Interviewer: Which surface of the target, a peptidase S24/S26A/S26B/S26C domain-containing protein from Eubacteriales, does this 74-residue minibinder cover?

The target sequence is: MESEREGSRLSFEEYLAEFGKLTYRNVGTSMLPLIKQNRDAFTVRRLEPGEMPKPKDVVLFRRRAASGEMKYVLHRVWKKSGDMYVCIGDNCVNAEKNVRLEDIMGILTEVNRKGRIVRMTDRSYRIYVWFWCVTRPVRIFFKKAWLLAKKLGKKILRRG

The starting binder is: MKDYDYVYVAMFKKKGSDEPFSPAPLDENGKALRPFDEDTYFWLDKEEALQYAKEKYGGDDEIEYDVEQQKINR

A model of the two together, with the target as the first chain:
């Protein structure tokens, strides 16, 4: 029995390598409020040879989950030390601490927000990034408080 | 290097939902059922994308599937 199919599909890595840009509908909430799941799409470009992402860039990187599966993650670079990166989602309280340069495949260039294009070169976007990064300690504090309140609310509602 | 103008993406949603199709169906709480991983594909052939969607979720009585065409952005 012969397989009729060879190379008819492309992984994220293969697509990005072949065409240089990748656009996909977002899944998950880690990049809120910038990117809303199922509504918004992100576009990343391939890294140039020798390029090193910088703090505040949003990167697409691969990561091995505890289960052994490879995952793709789109998070913001918090800081960099040589070839090692610390990345955190805009809506996250915890960071990925051991992101290697070799695992970073692309850099976010635009987001399609419900039909409206936000480019990473836009002034309004740069203001958003500054505000979001400066306020991160306060936002993380309130996010943790909100998560705790939600957990307690669920406990109260489930009495019985 | 390929002479294709379009790729295809398997799309999913919960049956009866007013939600738009997405590349990962959402559960009742709005959480994605499947994150992006090495098995997340762009397809060059529509029928193969559809077959993949059928294989992945076609037997699930609560999931609808479809295929979205995307123009290749070069």
């Amino acid at each position: 029995m012969e397989s009729e199919r060879e190379g008819s599909r492309l992984s994220f890595e293969e697509y990005l390598a072949e065409f240089g840009k990748l656009t996909y509908r977002n899944v998950g909430t880690s990049m809120l409020p910038l990117i809303k799941q199922n509504r918004d799409a992100f576009t990343v470009r391939r890294l140039e040879p020798g390029e090193m992402p910088k703090p505040k860039d949003v990167v697409l990187f691969r990561r091995r989950a505890a289960s052994g599966e490879m995952k793709y993650v789109l998070h913001r670079v918090w800081k960099k030390s040589g070839d090692m990166y610390v990345c955190i989602g805009d809506n996250c309280v915890n960071a990925e601490k051991n992101v290697r340069l070799e695992d970073i495949m692309g850099i976010l260039t635009e987001v399609n927000r419900k039909g409206r294009i936000v480019r990473m070169t836009d002034r309004s976007y740069r203001i958003y990034v500054w505000f979001w990064c400066v306020t991160r300690p306060v936002r993380i504090f309130f996010k943790k408080a909100w998560l705790l309140a939600k957990k307690l609310g669920k406990k109260i509602l489930r009495r019985g | 290097m390929k002479d294709y103008d379009y790729v295809y993406v398997a799309m999913f949603k919960k049956k009866g939902s007013d939600e738009p199709f997405s590349p990962a169906p959402l559960d009742e709480n709005g959480k994605a059922l499947r994150p992006f991983d090495e098995d997340t594909y762009f397809w060059l052939d529509k029928e193969e994308a559809l077959q993949y969607a059928k294989e992945k979720y076609g037997g699930d009585d609560e999931i609808e599937y479809d295929v979205e065409q995307q123009k290749i952005n070069r």

Designer: It covers a largely aromatic patch formed by the target's Phe12, Tyr15, Phe19, Tyr24 and Val27, bordered by Arg9, Arg25, Asn38 and Lys71. Binder loops make most of the contacts. All structures and binding outcomes here are computed estimates, and none has been measured.

Interviewer: Each round changes the binder and compares it with the reference, the best design so far. What does Gly30Ser do to complex formation?

Designer: It is predicted to leave it unaffected. This loop position loses its backbone hydrogen bond to target Gln37, while binder Met1 picks up target Phe19. The lost bond appears dispensable.

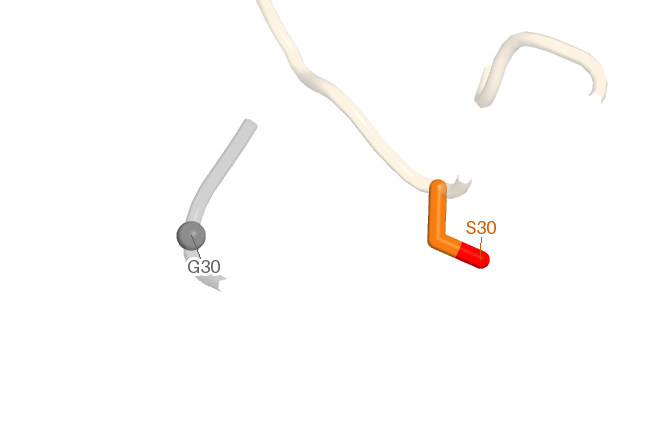
Gly30Ser, with the old binder overlaid on the new pose: old residue gray, new orange, and target residues, blue in these close-ups, too distant to draw. Here and below, any dashes link polar atoms that lie close in one sampled model; the discussion ignores those that don't recur across predictions.

Interviewer: Does Ala24Tyr hold the target more firmly?

Designer: No, about as firmly, by prediction. Both side chains rest against target Val27 from a loop, so the ring finds no new partner.

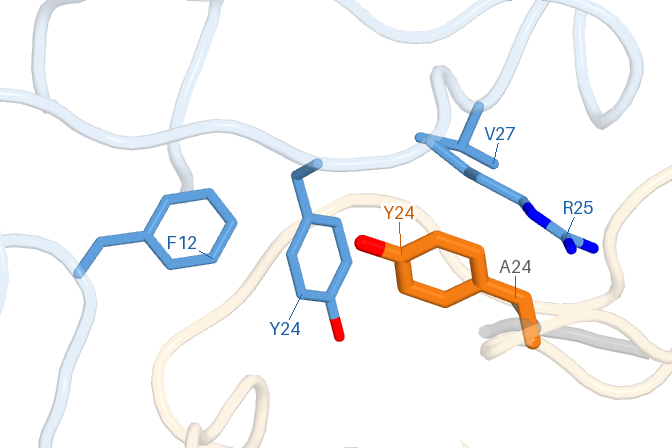
Ala24Tyr with target Phe12, Tyr24, Arg25 and Val27.

Interviewer: How does binding shift with Pro20Tyr?

Designer: It isn't expected to shift. Proline only grazes target Asn38, whereas tyrosine lies against Asn38 and Arg39. However, binder Phe21 loses its backbone hydrogen bond to target Arg25, so gains and losses may cancel.

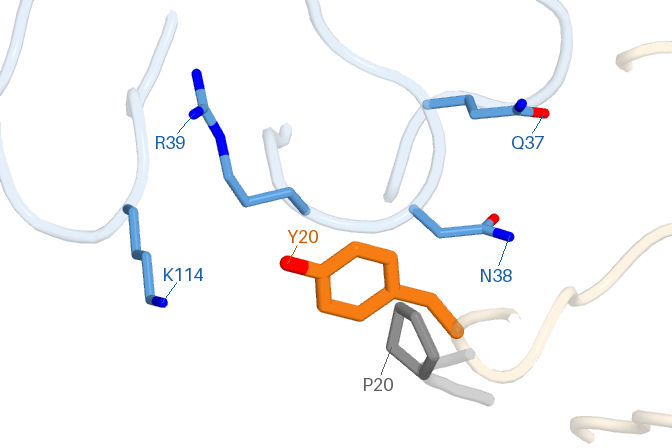
Pro20Tyr, old binder overlaid, with target Gln37, Asn38, Arg39 and Lys114.

Interviewer: What is the forecast for the complex with Val9Ala?

Designer: Essentially unchanged. This strand position still touches target Tyr24 as alanine, suggesting that a small nonpolar group suffices.

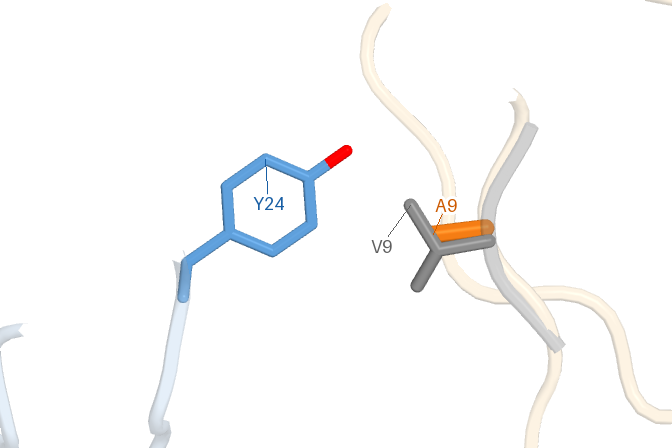
Val9Ala with target Tyr24.

Interviewer: Is the grip any firmer with Lys2Leu?

Designer: No, the modelled grip is similar. Lysine has no lasting partner, while leucine meets target Arg5, Leu10 and Glu18, with a backbone hydrogen bond to Glu18. Contacts from a potentially mobile chain end may be worth little.

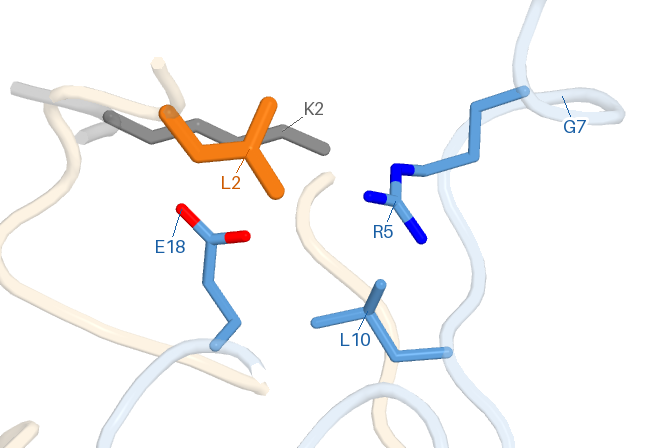
Lys2Leu with target Arg5, Gly7, Leu10 and Glu18.

Interviewer: Does Arg34Lys move binding either way?

Designer: Not in the prediction. Both residues keep a positive charge in this loop and merely brush target Val27.

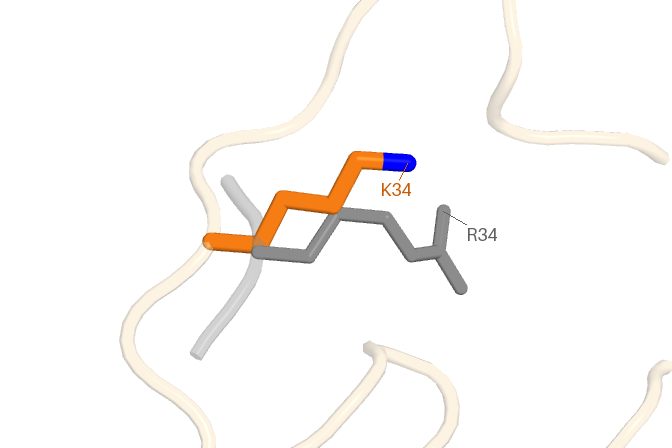
Arg34Lys, with no target residue near enough to draw.

Interviewer: How does Tyr41Phe affect complex formation?

Designer: It is predicted to make little difference. Either ring sits against target Arg9 from this loop position, so the hydroxyl seems unnecessary.

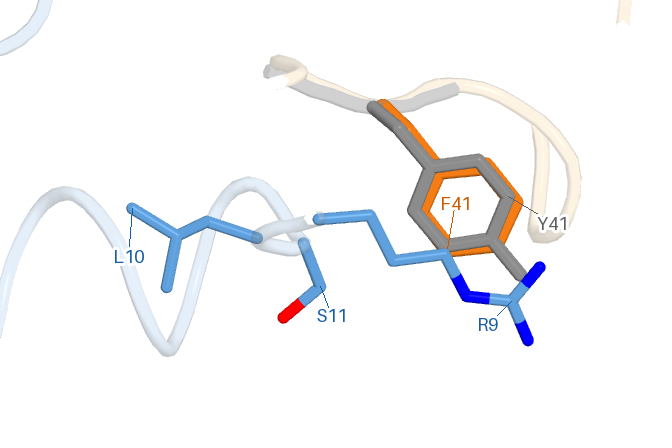
Tyr41Phe with target Arg9, Leu10 and Ser11.

Interviewer: Is the target bound more firmly with Lys2His?

Designer: No, the computed hold is about equal. Histidine reaches target Glu18 and Phe19, where lysine has no stable contact. As with leucine, extra contact here brings no evident benefit.

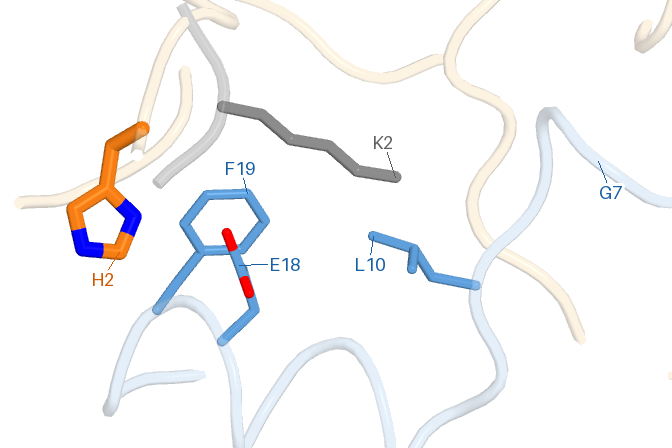
Lys2His with target Gly7, Leu10, Glu18 and Phe19.

Interviewer: Which way, if any, does binding go with Trp43Thr?

Designer: Downward, by prediction, so the reference stays. Tryptophan lies against target Arg9, while threonine scarcely reaches Ser8 or Arg9. Target Arg9 gains a hydrogen bond with binder Tyr41 and a salt bridge with binder Glu48, apparently without making up the loss. A broad ring probably suits arginine's flat, charged end better than a short polar group does.

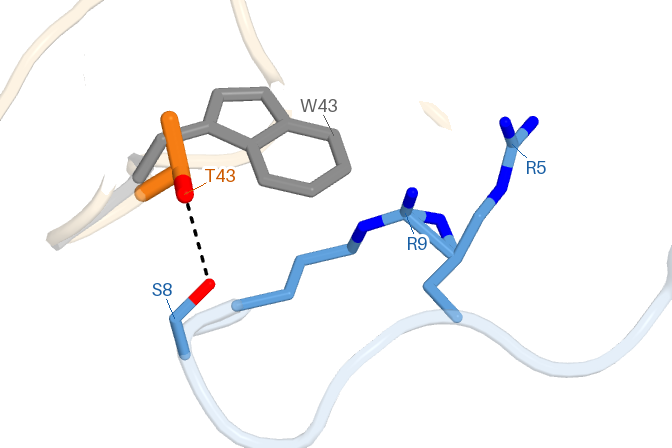
Trp43Thr with target Arg5, Ser8 and Arg9.

Interviewer: What happens to complex formation with Phe36Leu?

Designer: It is predicted to be favoured, and this becomes the reference. In this loop, phenylalanine contacts target Phe12, Tyr24, Asn26, Val27, Phe42 and Tyr72. Leucine gives up Phe12 and Asn26 but keeps the rest, including the backbone hydrogen bond with Tyr72. A smaller, more flexible hydrophobic side chain may fit this site more comfortably, though the contacts alone don't establish why. Binder Gln70 also gains a hydrogen bond to the backbone of target Thr23, but that appears with Val9Ala and Tyr41Phe too, without benefit.

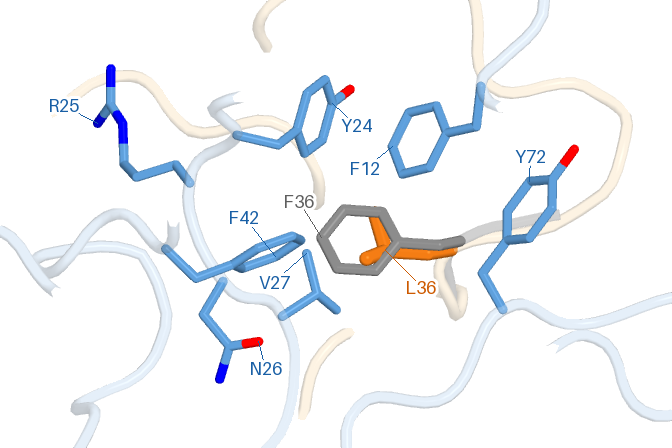
Phe36Leu with target Phe12, Tyr24, Arg25, Asn26, Val27, Phe42 and Tyr72.

Interviewer: Does Pro35Asp bind the target more firmly than this reference does?

Designer: Yes, more firmly in the prediction, so it is carried forward alongside Leu36. Proline simply rests against target Lys71, whereas aspartate keeps that contact and adds a salt bridge. Binder Leu36 now reaches target Phe12 as well. Charge pairing is a plausible reason, and removing proline's constraint may also help the loop settle.

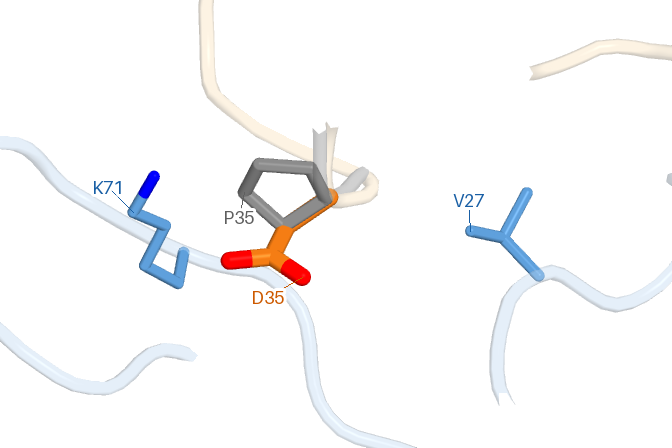
Pro35Asp with target Val27 and Lys71.

Interviewer: Is there any shift with Asp60Asn?

Designer: None is expected. This removes a charge from a loop position that makes no sustained target contact before or after.

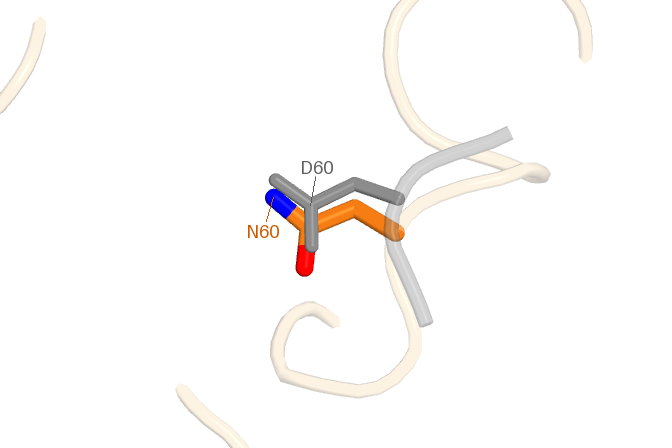
Asp60Asn, with no target residue near enough to draw.

Interviewer: What is the outlook for complex formation with Glu38Phe?

Designer: It is predicted to be disfavoured, so glutamate stays. Glutamate lies against target Met70, and their backbones are hydrogen bonded. Phenylalanine abandons both interactions for target Tyr24 and Val27, while binder Leu36 loses those same partners and Phe12. The ring seems to compete with leucine for the hydrophobic patch, and new contacts elsewhere evidently don't compensate.

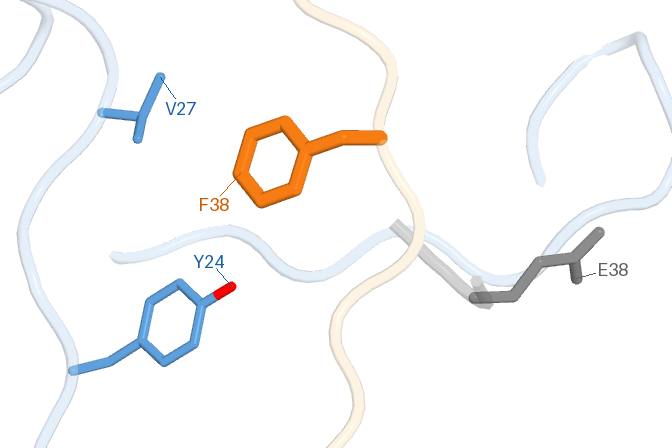
Glu38Phe, old binder overlaid, with target Tyr24 and Val27.

Interviewer: Does Gln70Leu tighten the hold?

Designer: No, the modelled hold is much the same. Leucine at this strand position cannot make glutamine's hydrogen bond to the backbone of target Thr23 and hardly touches that residue, so the bond looks optional.

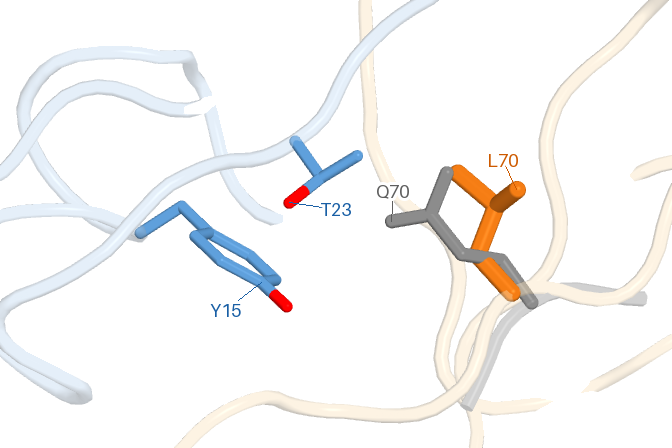
Gln70Leu with target Tyr15 and Thr23.

Interviewer: How does binding respond to Asn73His?

Designer: No real shift is predicted. Near the binder's end, asparagine touches target Lys21 and hydrogen bonds to Thr23 and, through backbone, to Tyr15. Histidine only skims target Phe19 and Lys21. The contacts don't explain why that loss is tolerated.

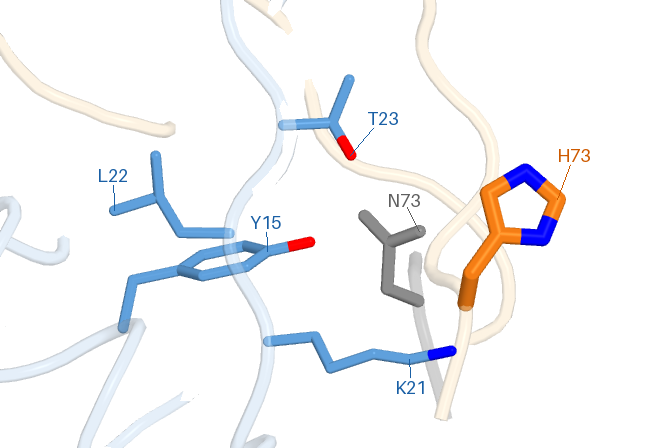
Asn73His with target Tyr15, Lys21, Leu22 and Thr23.

Interviewer: What does Ala24Glu mean for complex formation?

Designer: It is expected to be unaffected. Glutamate touches target Val27 just as alanine and tyrosine do, suggesting tolerance of both size and charge.

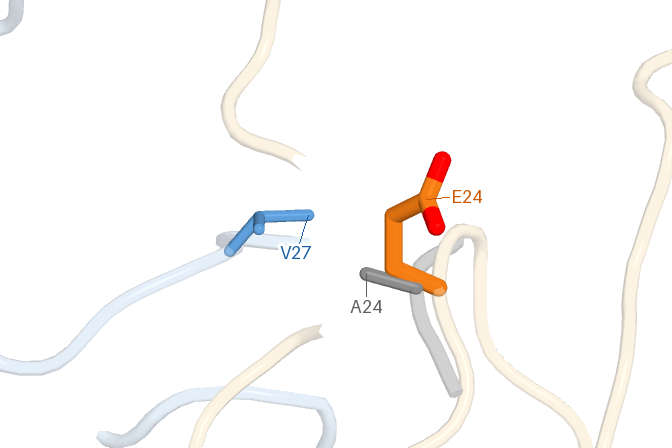
Ala24Glu with target Val27.

Interviewer: Which design is best overall?

Designer: Pro35Asp/Phe36Leu, which is predicted to bind far better than the start, with a confidently modelled interface.

Its sequence is: MKDYDYVYVAMFKKKGSDEPFSPAPLDENGKALRDLDEDTYFWLDKEEALQYAKEKYGGDDEIEYDVEQQKINR

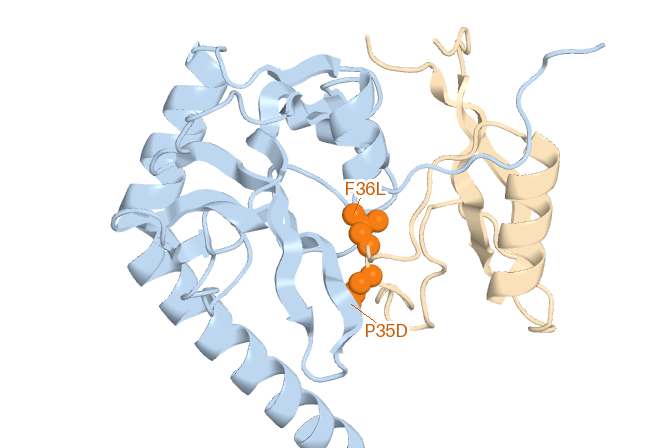
The final complex, with the target pale blue, the binder pale orange and the changed side chains as orange spheres.

Interviewer: So what does this target want from a binder?

Designer: The predictions favour a loop that combines hydrophobic fit with backbone pairing. At binder position 36, leucine is preferred to phenylalanine against target Phe12, Tyr24, Val27, Phe42 and Tyr72. Position 35 favours an acidic side chain facing target Lys71, and position 43 a broad aromatic one against target Arg9. Binder Leu36 and Glu38 pair with the backbone of target Tyr72 and Met70.

Binder Phe42 also covers the aromatic patch and, with Leu44, pairs with the backbone of target Leu10 and Ser8, while binder Glu68 forms a salt bridge with target Arg25. Those binder positions are not varied here, so their importance is inferred from contacts alone.

The predictions argue against shrinking binder Trp43 to a small polar residue or putting a competing ring at position 38. Extra contacts from binder positions 2 and 20 bring no predicted gain.